# Mutating a minibinder against uracil-DNA glycosylase

The target, a bacterial uracil-DNA glycosylase: MKPEDEPYALRSPDEKTRRMKLLGQPHMEPLVRYLEDIKVEHHEKDPPHFDPCDGGINARVLFLLEAPGPKAVSSNFISRNNPDPTARNMCRFLQDAGIQRSDSVLWNIVPWYVGDGSRIRAVNNNDIIQAAPYLKELIALLPELKVIALVGKKAQSAQKYIRELSNLPLIHTHHPSARVFNVWPHKRKEMSEQLAEIAEIINGRESGQNL

The starting minibinder: NEDEEDVEEEYEKMSLEQLMEDYRQIREFMRSGNSTPAVQRQFRILKRALREYAADGDDSEIIAAILAQ

A model of the two together, with the target as the first chain:
Amino acid sequence: MKPEDEPYALRSPDEKTRRMKLLGQPHMEPLVRYLEDIKVEHHEKDPPHFDPCDGGINARVLFLLEAPGPKAVSSNFISRNNPDPTARNMCRFLQDAGIQRSDSVLWNIVPWYVGDGSRIRAVNNNDIIQAAPYLKELIALLPELKVIALVGKKAQSAQKYIRELSNLPLIHTHHPSARVFNVWPHKRKEMSEQLAEIAEIINGRESGQNL
Amino acid sequence: NEDEEDVEEEYEKMSLEQLMEDYRQIREFMRSGNSTPAVQRQFRILKRALREYAADGDDSEIIAAILAQ
Repeated sequence: MKPEDEPYALRSPDEKTRRMKLLGQPHMEPLVRYLEDIKVEHHEKDPPHFDPCDGGINARVLFLLEAPGPKAVSSNFISRNNPDPTARNMCRFLQDAGIQRSDSVLWNIVPWYVGDGSRIRAVNNNDIIQAAPYLKELIALLPELKVIALVGKKAQSAQKYIRELSNLPLIHTHHPSARVFNVWPHKRKEMSEQLAEIAEIINGRESGQNL
Repeated sequence: NEDEEDVEEEYEKMSLEQLMEDYRQIREFMRSGNSTPAVQRQFRILKRALREYAADGDDSEIIAAILAQ
């Protein structure tokens, strides 16, 4: 496993700097411009970047969580390599499912941090409504996209809005947080099964070769 | 252990609304007969996070009322 693919790799200032330099790559350029447009329209909202180590515009699966967490704000990336337990678990689950980084992108229903400056708050319906035009634009920037994964109950609550934006398959997965799995350990196996369904879709005709 | 440290880290970052929702859900889960040692340990960690939240802010009376139940 490459150092940059390890859980918690973004605790390293050198890794943060390295990824900032990668934002200029072709798979990332349209997504960087997309975020600049959000910033111009909503100057008080400063979304973290998409992770250049992931698929960017080449992604075949879009994983939607709720909103950026504190470690994504501090690293400036929405990344499976952020130094928090949810990101670590997501990193491990995606690797075990055989979902390549080049085929995937992690994002959020609401692209920007929500909160009052001291702690985050839960995303509400008004936040989802404000974010929906940007989610529509994002989906249009991903021409290879085959499936959208709604990660956790809050992201899943937006399914009606997302269905209006896309006809792609929507697959629900559990939220990969430690607090969920410690109380409901059976959800680990269910999470693996949900990701296996996603892997089947993105590897479909190629993995299902005429036998 | 590692699982408890992970849960503590997650709770430290959660909003009051999220902490209260977890409190309600886990409490109902325990009251339904699912009060294992692991669930009990997590509930104690959650209650500590709520008390620390209450020490920091204006919601202390609401949190104290919830924890007294």

The site runs from the target's P70 and K71, past P85 and R88, to a stretch from S177 to W184. The target's S118–A122 loop and its K153 and K154 border this surface, which mixes positive charges with small nonpolar patches.

On the binder's first helix, D6 forms a salt bridge with target R88, and E10 hydrogen-bonds to the backbone of target A178 and R179. On the second, D22 pairs with target R179. Binder I26, F29, V39 and Q42 gather around target V183.

Every structure and outcome here comes from prediction rather than measurement. Each round mutates the parent, meaning the best design so far, and is judged against it.

## Round 1: E9→P/E10→D/S15→R/D22→F

In the modelled complex, the E9→P/E10→D/S15→R/D22→F variant binds far less favorably than the parent. No reliable pose emerges, so any explanation rests on the old contacts.

Proline may distort the first helix where it meets target P85, and aspartate may not reach the backbone that E10 binds. The new arginine sits near target R121, while phenylalanine cannot keep the salt bridge to target R179. Any of these could contribute, and the parent stays.

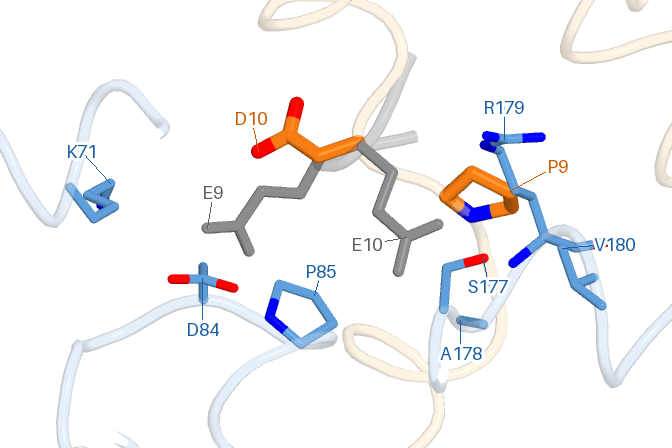
E10→D and E9→P are laid onto the parent's pose, with old side chains gray, new ones orange, and target residues including P85, A178 and R179 blue. Each close-up shows one of several predicted models, with close polar atoms joined by dashes; a bond that most other predictions lack is treated as absent in the text.

## Round 2: E10→P

Predicted affinity after E10→P is sharply reduced, and the mutation is dropped. The parent's glutamate lies against target P85, S177 and A178 while accepting backbone hydrogen bonds. The variant cannot be placed with confidence. Proline has no carboxylate and no amide hydrogen to offer its own helix, so it probably costs both an anchor and local structure.

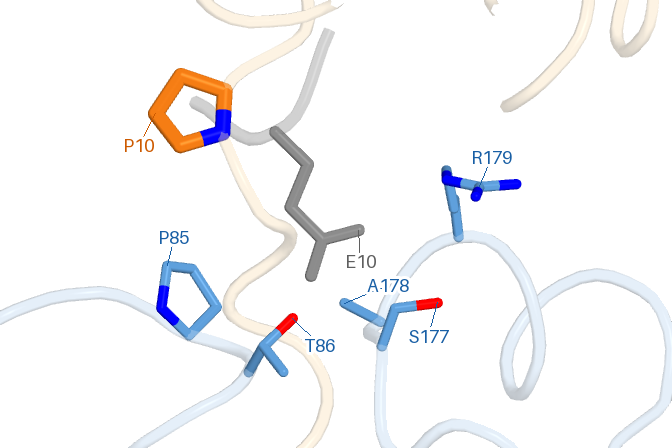
E10→P is laid onto the parent's pose beside target P85, S177, A178 and R179.

## Round 3: D6→K/D22→Q

Per the model, binding after D6→K/D22→Q moves steeply downward, so the parent is kept. Both aspartates pair with target arginines, D6 with R88 and D22 with R179. Lysine reverses one charge and glutamine neutralizes the other. A poorer charge match is the likely cause, though the variant has no dependable pose and the two effects cannot be separated.

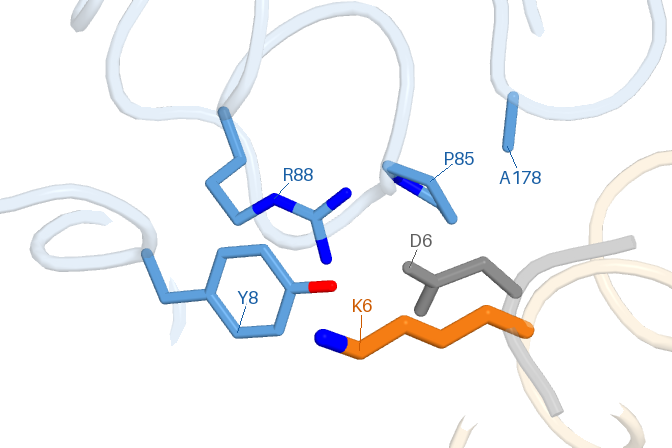
D6→K is superposed on the parent's pose near target Y8, P85, R88 and A178.

## Round 4: E10→T/K13→Q/F29→K/Y53→F

The binder is changed by E10→T/K13→Q/F29→K/Y53→F, and a large predicted impairment follows. Its placement is uncertain, and it is set aside.

Threonine is short and uncharged, an unlikely substitute for E10. Lysine replaces a ring that rests on target V183 and W184, and adds positive charge near a basic surface. Binder K13 and Y53, which touch target P70 and R119 respectively, change too, so no single mutation takes the blame.

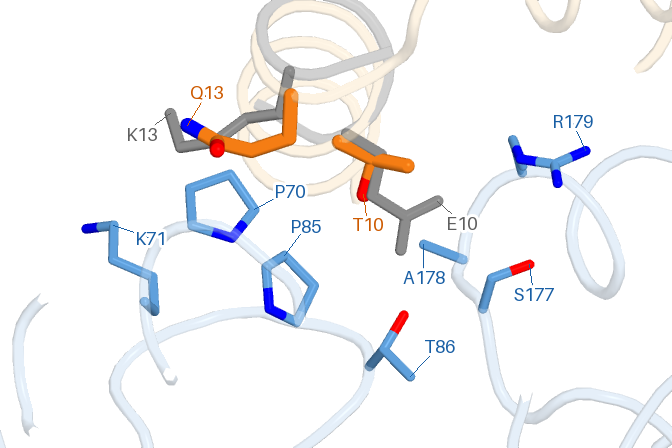
E10→T and K13→Q are laid onto the parent's pose with target P70, K71, P85 and R179.

## Round 5: D3→L/V39→W

With D3→L/V39→W, binding is expected to be compromised, and the parent remains. Binder D3 only grazes target N182, whereas V39 sits against target V183. Tryptophan may be too bulky there, and leucine removes a negative charge that suits the start of a helix. Without a trustworthy pose, both ideas remain conjecture.

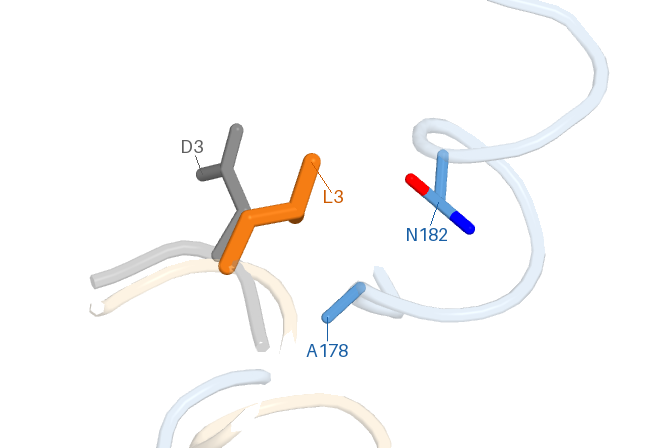
D3→L is shown near target A178 and N182.

## Round 6: V7→I

In the computed complex, the V7→I variant binds more favorably and becomes the parent. This first-helix position keeps its contacts with target A178 and R179 and now reaches target N182. Elsewhere, binder K13 gains a backbone-to-backbone hydrogen bond with target I120, and the backbone of binder A38 bonds to target N182. The extra carbon plausibly fills a small gap and helps the binder settle.

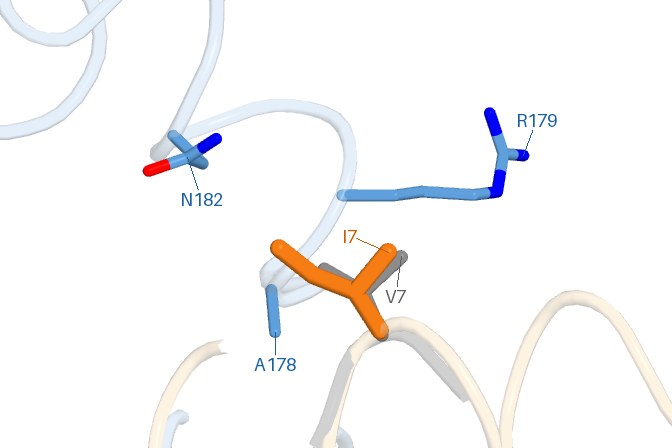
V7→I is shown with target A178, R179 and N182.

## Round 7: A38→P

Predicted affinity after A38→P is essentially unchanged, and the mutation is not adopted. This third-helix residue bonds to target N182 through its backbone, and proline keeps that bond. Proline is often tolerated near the start of a helix, which may explain the contrast with position 10.

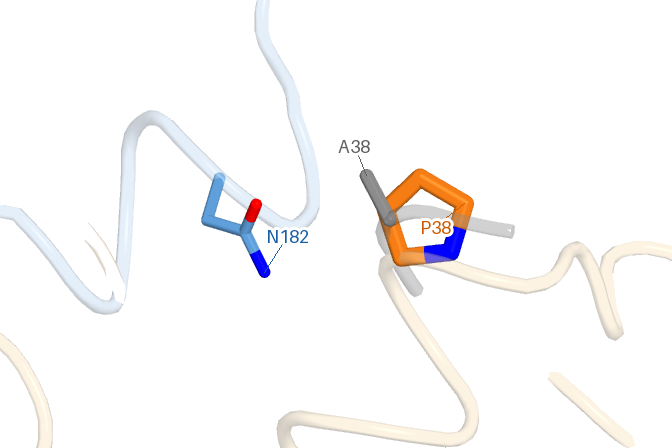
A38→P is shown beside target N182.

## Round 8: E9→M/A38→E

Per the model, binding after E9→M/A38→E moves neither up nor down appreciably, so the parent stands. Methionine rests on target P85 as E9 does. Binder E38 loses the backbone bond to target N182 and only brushes that residue. Either both changes matter little or their effects cancel.

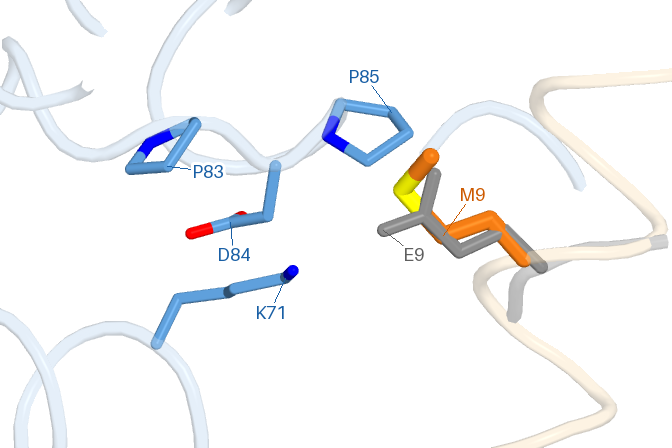
E9→M is shown with target K71, P83, D84 and P85.

## Round 9: K13→R/D22→E/Q42→L/Y53→F

The binder is changed by K13→R/D22→E/Q42→L/Y53→F, and severe impairment of predicted binding follows. None of these mutations is kept.

Binder R13 still touches target P70, but it puts positive charge close to target K71 and loses the backbone bond to target I120. In the third helix, L42 preserves glutamine's packing but cannot reproduce its hydrogen bonds to target N182 and the R179 backbone. Binder F53 loses steady contact with target R119.

Binder E22 retains the salt bridge to target R179, and E10 gains one to the same arginine. The losses apparently outweigh that pairing.

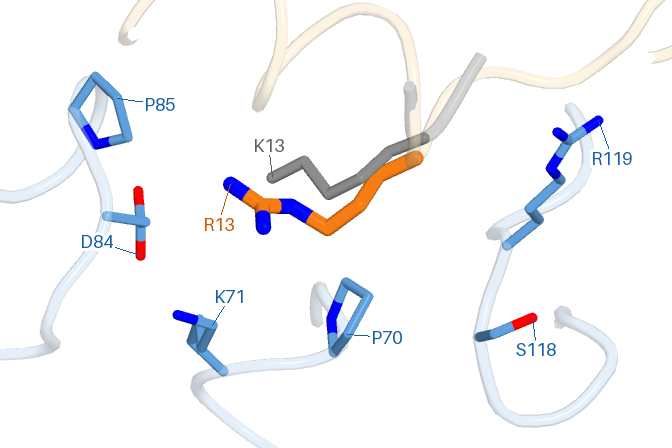
K13→R is shown among target residues including P70, K71 and R119.

## Round 10: E10→A

Making E10→A is predicted to compromise binding, so E10 stays. Alanine makes only glancing contact with target S177 and R179, and the bonds to the target's A178 and R179 backbone vanish.

The effect spreads: binder I7 leaves target R179, and binder E12 and K13 lose backbone bonds to target R119 and I120. Since alanine suits helices, this suggests that the glutamate side chain itself holds the first helix against the target.

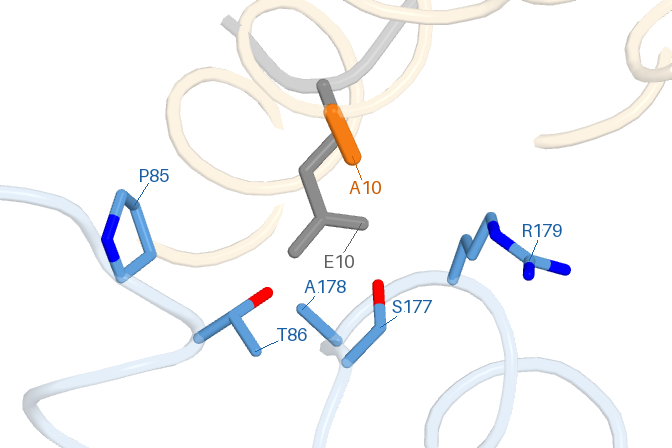
E10→A is shown with target P85, T86, S177, A178 and R179.

## Round 11: K13→E/Q25→E/A38→P/Y53→L

In the modelled complex, the K13→E/Q25→E/A38→P/Y53→L variant binds more favorably, and all four mutations carry forward. Binder E13 keeps its contacts with target P70 and I120 and adds a salt bridge to target K71. On the second helix, Q25 scarcely reaches target W184, whereas E25 lies against it and pairs with target K153.

Binder P38 and L53 preserve the existing contacts with target N182 and R119. The new charge pairs are an appealing explanation, consistent with the unfavorable R13 variant, but neither is tested alone.

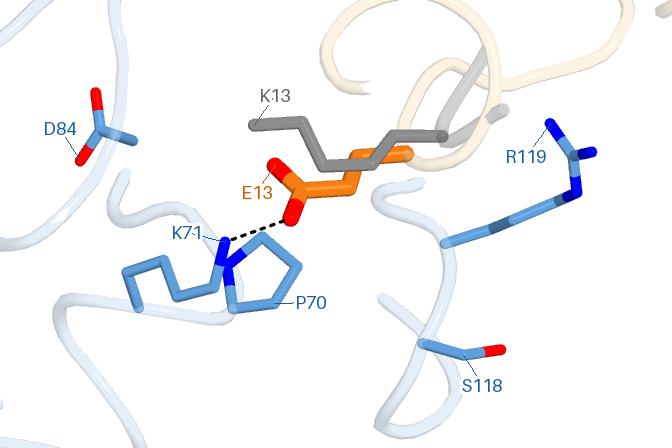
K13→E is shown near target P70, K71, D84, S118 and R119.

## Round 12: S15→G/F29→H

Computed affinity after S15→G/F29→H is improved, giving a new parent. Histidine keeps a ring against target V183 and W184 while adding hydrogen bonds to W184 and the V183 backbone, which phenylalanine's ring cannot make.

In the binder's loop, G15 gives up contact with target R121 but retains the backbone bond to target I120. Binder E21 also gains a salt bridge to target K154. Histidine's polarity and glycine's backbone freedom may both help, in unknown shares.

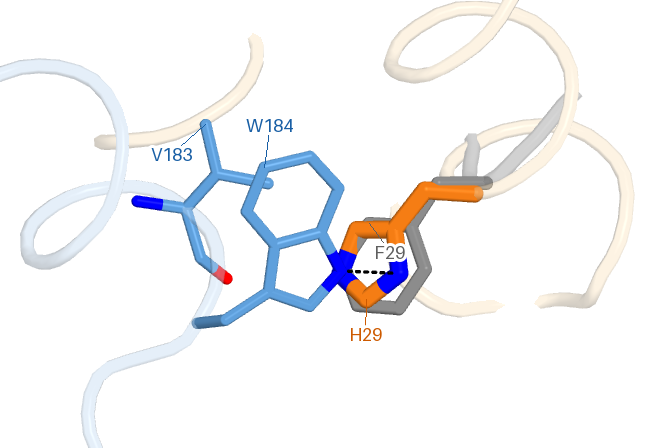
F29→H is shown against target V183 and W184.

## Round 13: E10→N/E25→I/P38→I/V39→N

Per the model, binding after E10→N/E25→I/P38→I/V39→N falls far below that of the parent, which is retained. The variant finds no convincing pose.

Asparagine shortens and neutralizes position 10, and I25 cannot pair with target K153. Binder N39 puts a polar group where valine meets target V183, while I38 alters a position bonded to target N182. Earlier rounds make the loss of E10 a strong suspect, though not the only one.

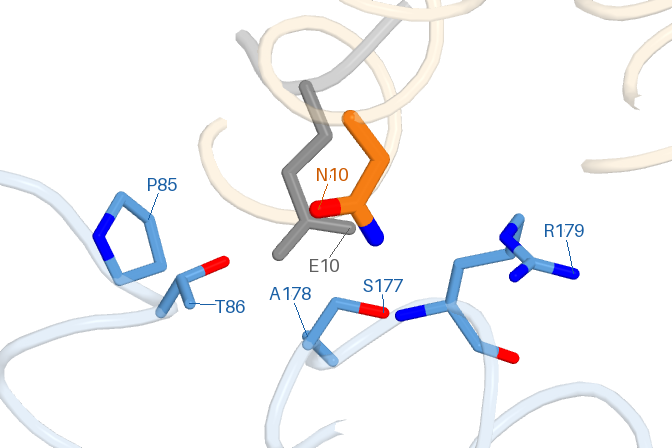
E10→N is shown with target P85, T86, S177, A178 and R179.

## Round 14: Q18→T/I66→T

The binder is changed by Q18→T/I66→T, with no net effect on predicted binding and no change of parent. On the second helix, Q18 lies against target I120 and A122, while the shorter threonine only skims target A122 and R179. Binder E17 picks up contact with target A122, perhaps compensating, and E10 stops packing against target R179. Binder position 66, in the fourth helix, makes no lasting target contact in either form.

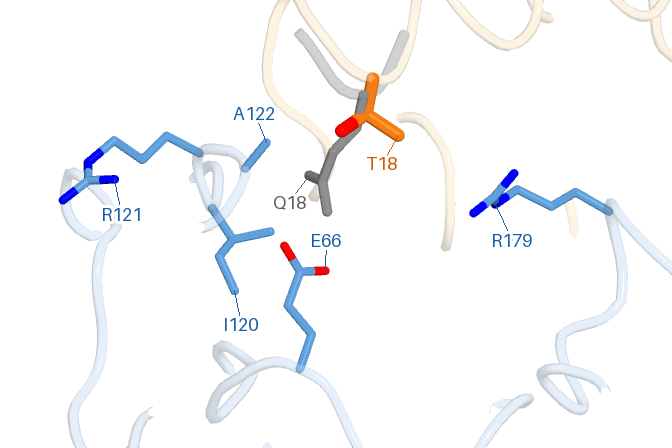
Q18→T is shown near target I120, R121, A122 and R179.

## Round 15: E12→Q

With E12→Q, binding is expected to be largely untouched, and the parent is kept. This first-helix residue bonds to target R119 through its backbone, which glutamine does too. Binder E2 gains a salt bridge to target R88 and binder E17 meets target A122, but these additions bring no evident benefit.

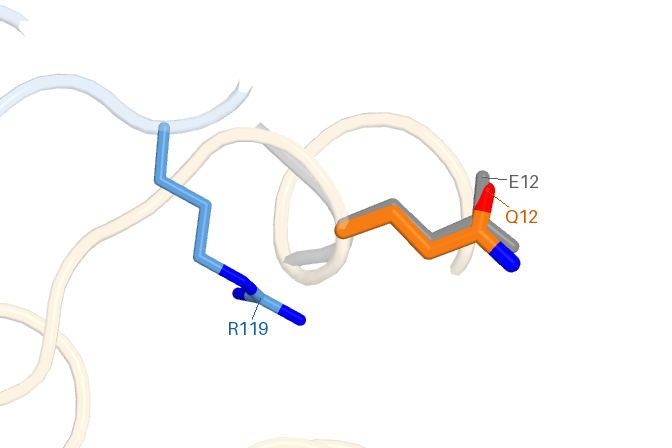
E12→Q is shown beside target R119.

## Round 16: E12→Q/R41→E

In the computed complex, the E12→Q/R41→E variant binds about as favorably as the parent and is not adopted. Binder Q12 again keeps its backbone bond to target R119. Position 41, in the binder's third helix, has no persistent target contact with either charge. Added negative charge seems to do little without a partner in reach.

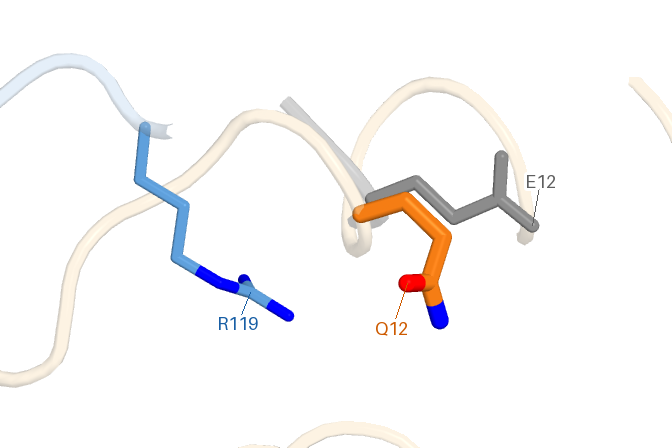
E12→Q in this variant is shown with target R119.

## The resulting design

The best design is the parent from round 12, carrying V7→I/K13→E/S15→G/Q25→E/F29→H/A38→P/Y53→L. It is predicted to bind far better than the starting design, and its interface is modelled with confidence.

Its sequence: NEDEEDIEEEYEEMGLEQLMEDYREIREHMRSGNSTPPVQRQFRILKRALRELAADGDDSEIIAAILAQ

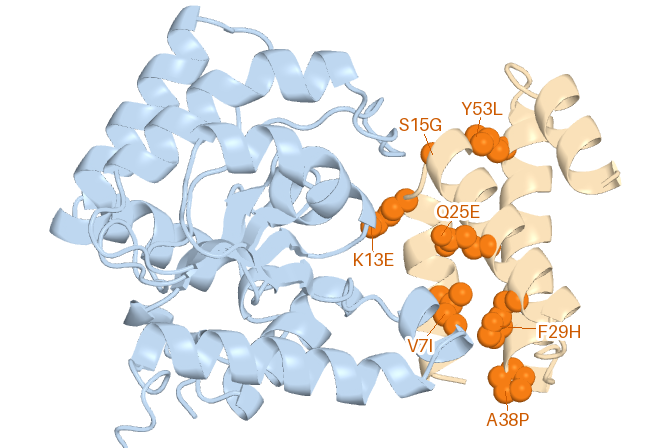
The whole complex shows the target in pale blue and the binder in pale orange, with side chains that differ from the start as orange spheres.

## What this target wants from a binder

The predictions favor glutamate at binder position 10, reaching the backbone of target A178 and R179. Every variant that replaces it fares worse. Around this anchor they favor acids facing specific target bases: D6 with R88, E13 with K71, E21 with K154, D22 with R179 and E25 with K153. Support for these pairs comes from modelled contacts and combined mutations.

For packing, the predictions prefer isoleucine to valine at binder position 7, the one improvement isolated by a single mutation. Around target N182, V183 and W184, the favored design combines nonpolar I26 and V39 with H29 and Q42, which both pack and hydrogen-bond. The binder's backbone from residue 11 to 15 holds target R119 and I120.

Binder positions 9, 12, 18, 38, 41 and 66 each tolerate at least one substitution. The predictions argue against losing E10 and, less directly, against proline within the first helix, positive charge at 6, 13 or 29, a bulky or polar residue at 39, and loss of the acid at 22 or the amide at 42.